The target is a gamma-glutamylcyclotransferase AIG2-like domain-containing protein from Gammaproteobacteria.

Target sequence: MSFYYFAYGSNMNPARMQARGLVFSAAESACLPGYRLVFNKRSHCTPGVAYANVVHSSYGVVEGVLYTLANPDALNIMDGFEGTPVRYSRECMAVQTATGAKSAWIYVANPAYVEAGLLPESNYLNHLLAGAAHLSPQYLVMLQAQSCRPAVQLLGDKGLLYNA

Starting binder sequence: MSEGELEQRQKELRKKTAKRIEEQLEIIAADGGILVALMEAGDEEGADEQEDKVIFDLNVLVAMFSDYDEPNH

Modelled complex:
């Protein structure tokens, strides 16, 4: 039995999905109305750095990638990377697609790990930008304009795609 | 679940990621070998397609390094 997973963070990058062993049979554009994208989930390791989250916003919309997954182990795999249930909770919400609404699993940061005044690193944002084919031009421009901290780079300075 | 239990699970995830890195390096070497063979054969269209595959394989490896450092959303 397949299920839906809505990615609005770094899993919008299909290379990251593959790196995590998350096999999918489909990827399509989708959005989550009533929310807006923020970078306010604090990094456990790096002060001042944030990862993606969604917060309620009456007129907001979060865009992302809706993956169709078949392997039920994918939820356990994703929970591991997300630090669920401690750092992110997994929730089921309706997302909108070109063919109608779908119920999808979504990760939302737990309030204990939310902090104002943080920024993503540029290499992290590049994972979201790797999902550009699924995003409206307006949403893509908003992501490209996002202020970032310089990344602490291990191998990225050598011209790999995920460095800004 | 406590922060200590989460840290232990993430230590185990890091070990699995290190093993996956070794496998990914083998994939890169194999796909790179195919690329070189296509170049030597003068198959320009095949080499262009294979180069995209090798670049994707490299991006998978970079994503594994990020997960080894700190799994993130």
């Amino acid at each position: 039995m397949s299920f839906y997973y809505f990615a609005y963070g770094s899993n919008m990058n299909p290379a990251r999905m593959q790196a995590r062993g998350l096999v999918f049979s489909a990827a399509e554009s989708a959005c989550l109305p009533g929310y807006r994208l923020v970078f306010n989930k604090r990094s456990h390791c790096t002060p001042g750095v944030a990862y993606a989250n969604v917060v309620h916003s009456s007129y907001g919309v979060v865009e992302g990638v809706l993956y169709t997954l078949a392997n039920p182990d994918a939820l356990n795999i994703m929970d591991g990377f997300e630090g669920t249930p401690v750092r992110y909770s997994r929730e089921c919400m309706a997302v909108q697609t070109a063919t109608g609404a779908k119920s999808a699993w979504i990760y939302v940061a737990n309030p204990a790990y939310v902090e104002a005044g943080l920024l993503p690193e540029s290499n992290y944002l590049n994972h979201l930008l790797a999902g550009a084919a699924h995003l409206s031009p307006q949403y893509l421009v908003m992501l490209q304009a996002q202020s970032c901290r310089p990344a602490v780079q291990l191998l990225g300075d050598k011209g790999l795609l995920y460095n800004a | 679940m406590s922060e200590g239990e989460l840290e232990q699970r993430q230590k185990e995830l890091r070990k699995k990621t290190a093993k996956r890195i070794e496998e990914q390096l083998e994939i890169i070497a194999a796909d790179g070998g195919i690329l070189v063979a296509l170049m030597e054969a003068g198959d320009e269209e095949g080499a262009d397609e294979q180069e995209d595959k090798v670049i994707f394989d490299l991006n998978v490896l970079v994503a594994m390094f990020s997960d080894y450092d700190e799994p993130n959303h």

All structures and binding effects are computed predictions that experiments would have to confirm.

## Variant 1: Q10M

Predicted affinity with Q10M shows no real departure from the template, the best design so far and initially the starting binder. In the binder's first helix, Q10 hydrogen-bonds to target R87, whereas methionine only grazes target G80, G83 and R87. That bond appears dispensable.

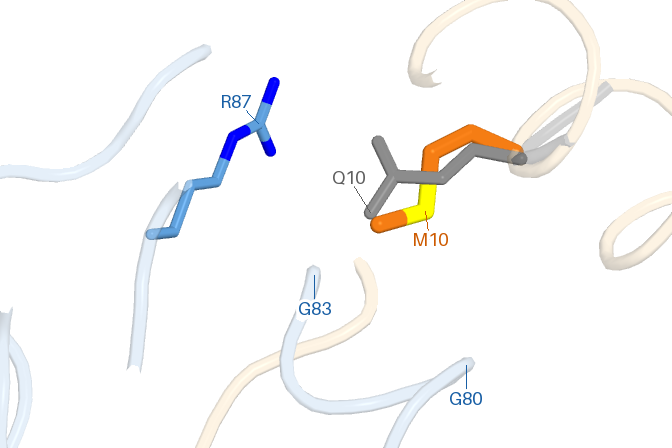
Q10M beside target G80, G83 and R87, with the old side chain in gray, the new one in orange and target residues in blue. Only one of the repeated predictions is pictured each time, with dashes for its possible hydrogen bonds; a bond that most other predictions lack is treated as absent in the text.

## Variant 2: L13H

Carrying L13H, the binder is predicted to bind far less readily. L13, in the first helix, rests against target F81; histidine loses this contact and just brushes target G80. A polar ring is probably a poor substitute for leucine against phenylalanine.

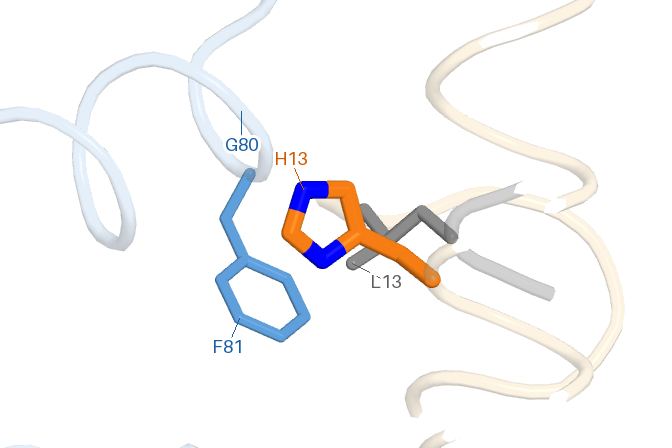
L13H beside target G80 and F81.

## Variant 3: L6E, F56H, D69W

Modelling places the combination of L6E, F56H and D69W about level with the template. In the first helix, L6 packs against target G83, V86 and R87, while glutamate keeps only V86. In the second, H56 retains target A15, loses P14 and hydrogen-bonds to Q18, and W69 reaches target L155 where aspartate had no steady partner. Binder E3 also loses its bonds to target R87 and Y113. Gains and losses may cancel, and the template is unchanged.

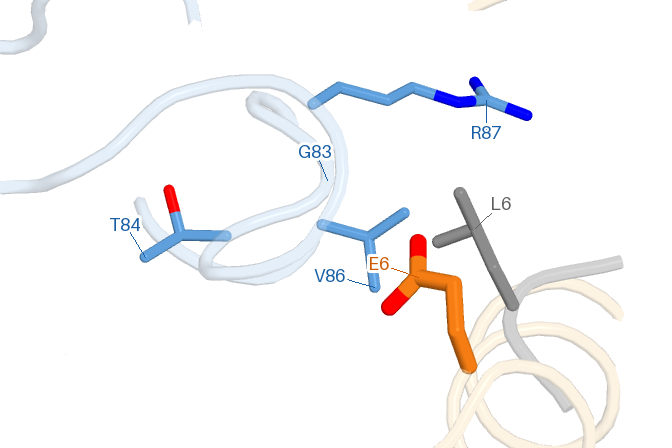
L6E beside target G83, T84, V86 and R87.

## Variant 4: M1R, L13K, F56M

With M1R, L13K and F56M in place, predicted engagement of the target is far worse. The template's M1 lies against target P85 and V86, L13 against F81, and F56 against P14, A15 and Q18. The variant cannot be placed reliably, so its contacts are unknown. Putting charges at two hydrophobic contacts is a plausible cause, but no single edit can be blamed.

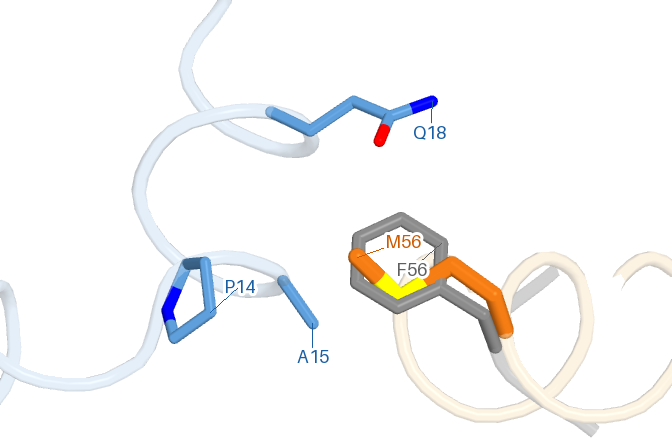
F56M beside target P14, A15 and Q18.

## Variant 5: E7Q, F56A, N59H

As a result of E7Q, F56A and N59H, much predicted affinity is lost. Binder position 7 skims target H44 both before and after. Alanine at 56 loses the packing that the phenyl ring provided, and H59 only grazes target A15, where N59 lay against target L161 and Y162. The two losses on the second helix offer the likeliest explanation.

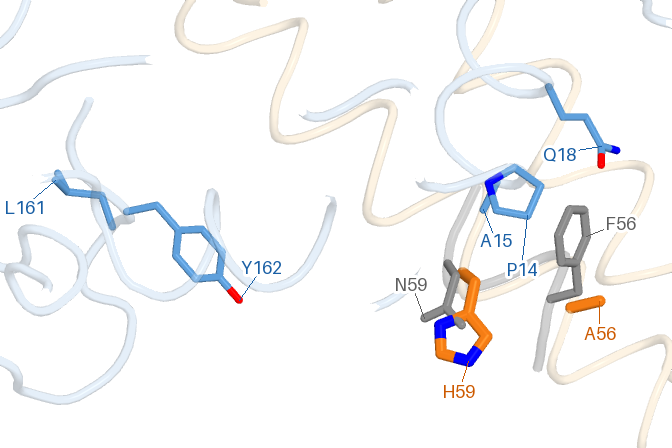
N59H and F56A beside target P14, A15, Q18, L161 and Y162.

## Variant 6: V60I

Predicted affinity with V60I declines from the template. Both side chains pack from the second helix against target A15, Q18 and A19, so the contacts do not explain the result. The site may have little room for an extra carbon.

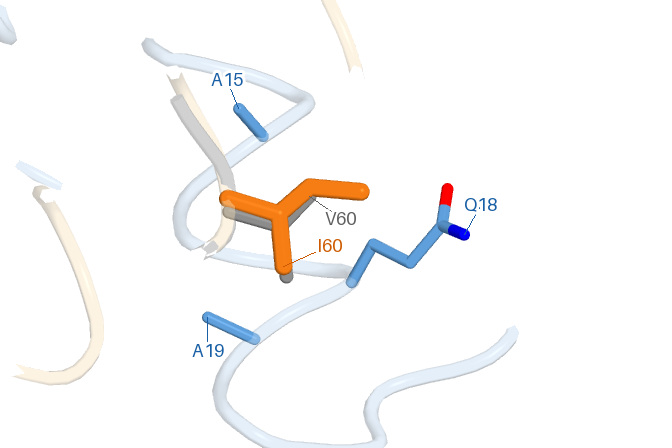
V60I beside target A15, Q18 and A19.

## Variant 7: E7S

The E7S binder is expected to bind less readily. Glutamate makes only glancing contact with target H44 and serine has no steady partner, while binder L13 gains contact with target G80. These small shifts hardly explain the decline; serine's lower helix propensity may contribute.

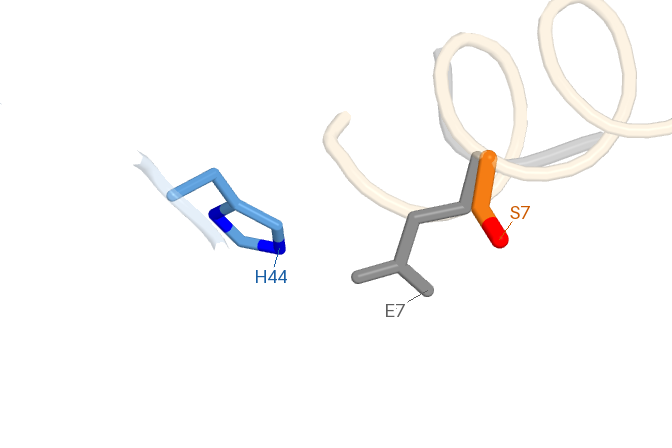
E7S beside target H44.

## Variant 8: F56H

Modelling places F56H on its own below the template. As in variant 3, histidine keeps target A15 and hydrogen-bonds to Q18 but loses P14. The polar bond apparently does not replace the phenyl ring's packing, which suggests that the other edits in variant 3 together offset this cost.

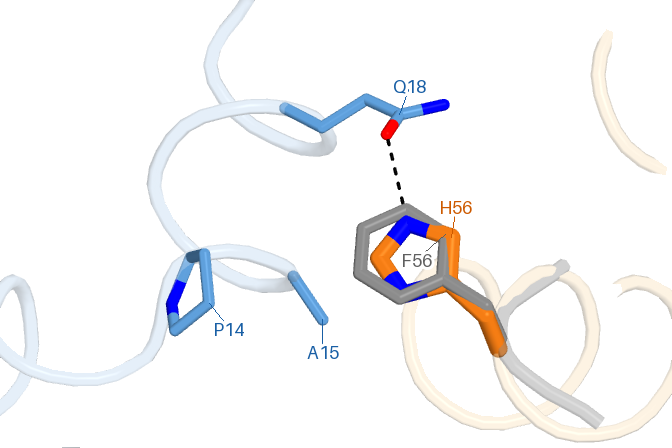
F56H beside target P14, A15 and Q18.

## Variant 9: L13F, N59R, A63L

With L13F, N59R and A63L, the target is predicted to be engaged far worse. F13 touches target G80 as well as F81, and L63, in the second helix, adds target A15 to the R16 contact of alanine. R59 gives up target L161 and Y162 and barely reaches N163. Binder L6 loses target G83 and binder F56 loses P14, hinting that the bulkier residues disturb how both helices sit.

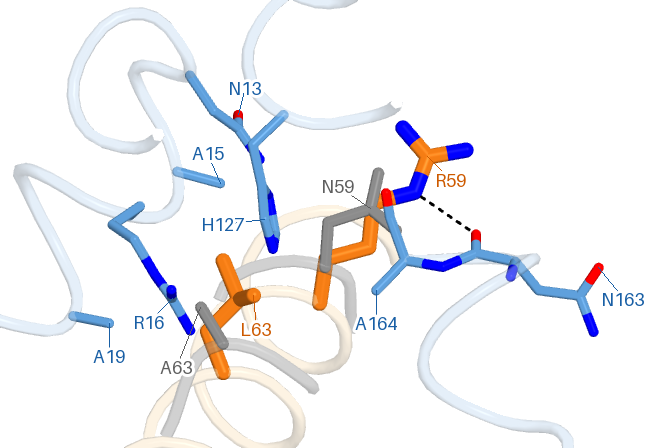
A63L and N59R near target A15, R16 and N163.

## Variant 10: E3W

E3W results in a loss of predicted affinity. Near the start of the first helix, E3 forms a salt bridge with target R87 and a hydrogen bond to Y113. Tryptophan only packs against Y113, and binder L6 also loses target R87. Aromatic packing seems not to repay these losses.

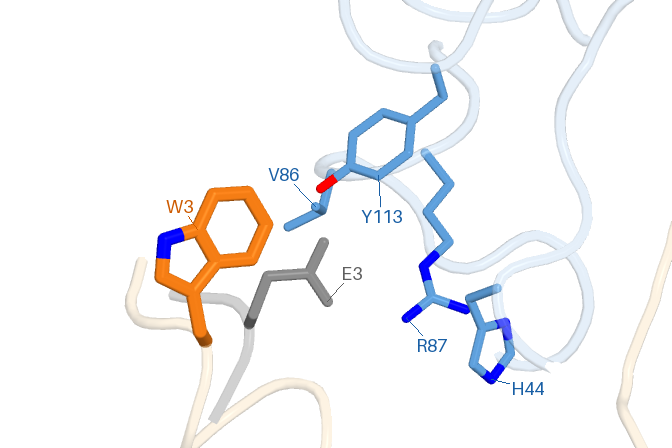
E3W beside target H44, V86, R87 and Y113.

## Variant 11: V60K

Predicted affinity with V60K falls far below the template. Lysine meets the same target residues as valine, A15, Q18 and A19, so no lost partner accounts for the fall. Together with V60I, this suggests a tight site that resists larger side chains, especially a charged one close to target R16 and R20.

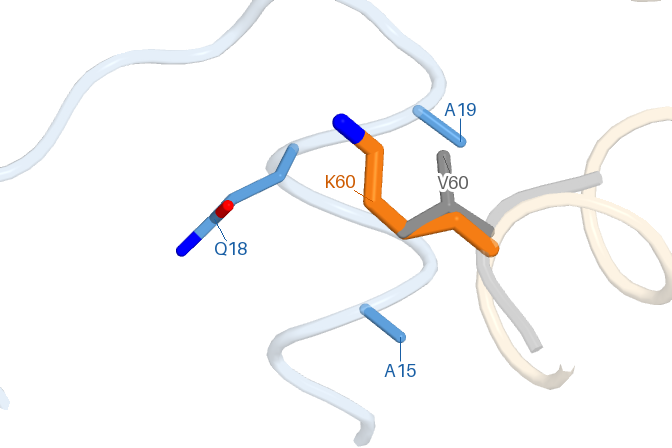
V60K beside target A15, Q18 and A19.

## Variant 12: S66E

With S66E, the binder is predicted to bind more readily. Serine, late in the second helix, hardly reaches target R16 and H127. Glutamate forms a salt bridge with R16 and a hydrogen bond to H127, so its length and negative charge probably suit this basic patch. Binder V62 loses target L160, as it did without evident cost in variant 1. S66E is carried into the template.

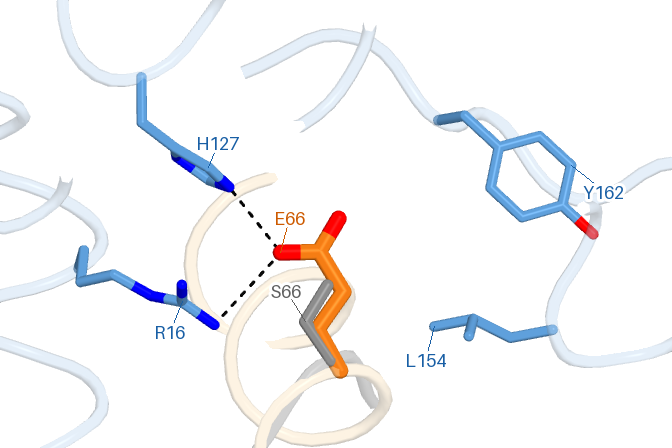
S66E beside target R16, H127, L154 and Y162.

## Variant 13: L6Y, D57E, H73N

Modelling places L6Y, D57E and H73N together above the template. Y6 packs against target G83, V86 and R87 just as leucine did, and position 57 has no steady target contact in either form. At the binder's C-terminus, N73 keeps hydrogen bonds to target Y8, S10 and Y124 and packing against E82 and Y88. It gives up the histidine's bond to target E82 and makes one to the backbone of A52.

Neighbouring binder N72 switches a hydrogen bond from target R16 to S10. This variant alone cannot apportion the gain, and all three edits enter the template.

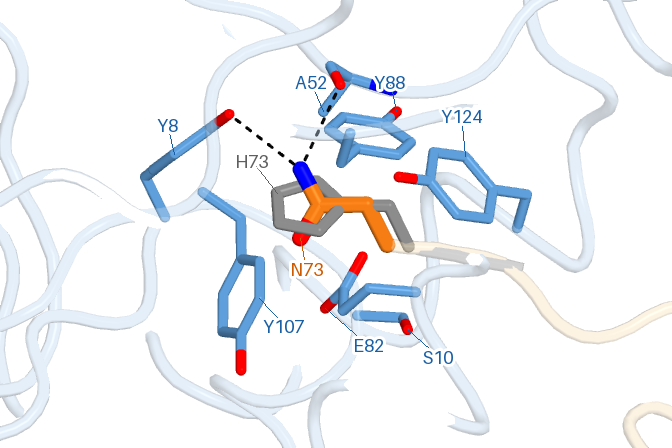
H73N among target Y8, S10, A52, E82, Y88, Y107 and Y124.

## Variant 14: R20V, A63E, N73Q

With R20V, A63E and N73Q in place, predicted engagement is far worse. Binder R20, in the first helix, hydrogen-bonds to the backbone of target Q18 and A19, which valine's side chain cannot do. E63 gains a salt bridge with target R16 and a hydrogen bond to N13. Q73 loses the asparagine's hydrogen bonds and instead packs against target Y51 and Y124, while binder E70 and N72 each lose a bond. The tail appears displaced, though the edits' effects cannot be separated.

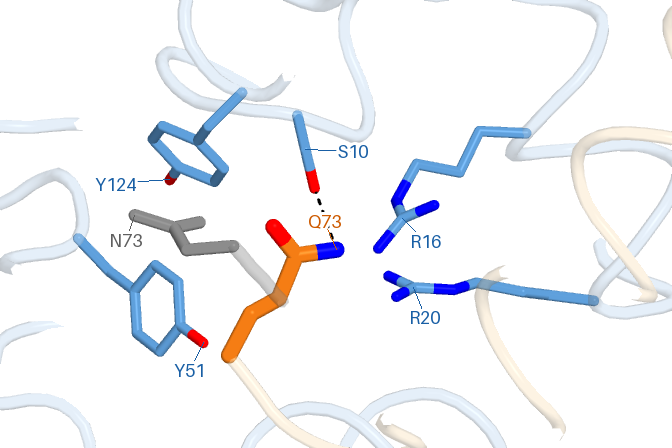
N73Q near target S10, R16, R20, Y51 and Y124, with the old binder laid onto the new pose.

## Variant 15: N73H

As a result of the reversion N73H, predicted affinity is lost. Histidine regains its hydrogen bond to target E82 and adds packing against Y107, but lacks the bonds to the A52 backbone and to Y124. The compact amide apparently fits this pocket better, even with fewer packing partners. This supports a role for H73N in the gain of variant 13.

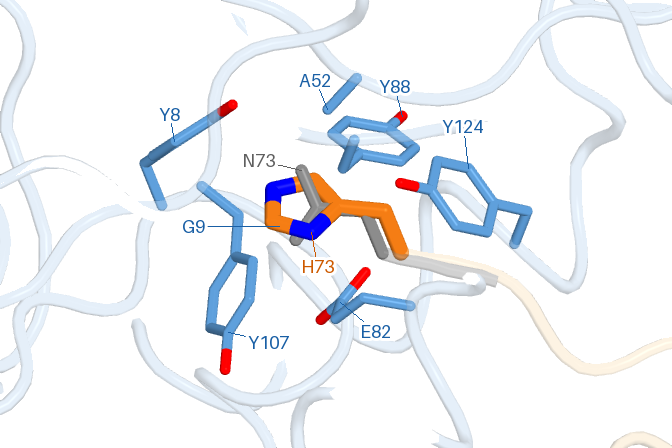
N73H among target Y8, G9, A52, E82, Y88, Y107 and Y124.

## Variant 16: N72T

Predicted affinity with N72T stays about level with the template, which is retained. Threonine in this tail position loses the side-chain hydrogen bonds to target S10 and R20. It keeps the backbone bond to target R20 and the packing against Y51 and Y124, which may be the more important contacts.

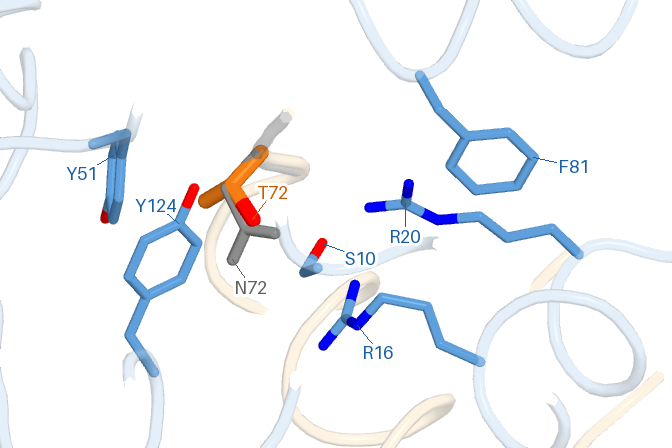
N72T beside target S10, R16, R20, Y51, F81 and Y124.

## Final design and target preferences

The best design is variant 13, carrying L6Y, D57E, S66E and H73N. It is predicted to bind far better than the starting binder, with a confidently modelled interface.

Final binder sequence: MSEGEYEQRQKELRKKTAKRIEEQLEIIAADGGILVALMEAGDEEGADEQEDKVIFELNVLVAMFEDYDEPNN

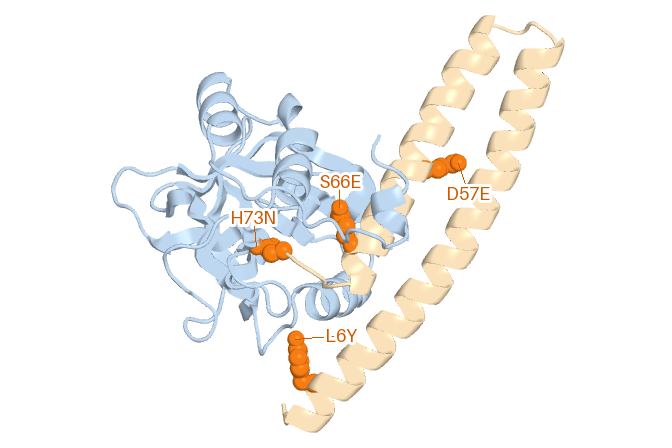
The final complex, with the target in pale blue, the binder in pale orange and side chains that differ from the start as orange spheres.

The predictions favor closely fitting hydrophobic residues on both binder helices: leucine at 13 against target F81, phenylalanine at 56 against target P14, A15 and Q18, and valine at 60 against target A15, Q18 and A19. Leucine or tyrosine at binder position 6 covers target G83, V86 and R87.

They also favor acidic residues facing the target's arginines. Binder E66 pairs with target R16 and H127, beside the unedited D67, which bridges target R16 and R20. In the binder's tail, the unedited E70 hydrogen-bonds to target S43, H44 and Y51, position 72 accepts asparagine or threonine, and asparagine is preferred at 73 for the pocket lined by target Y8, S10, A52 and E82.

The predictions argue against histidine at binder positions 13 or 56, larger or charged side chains at 60, and replacing E3 with tryptophan or E7 with serine. Changes to binder R20, N59 and A63 warrant caution, although they fare poorly only in combinations and are never tried alone.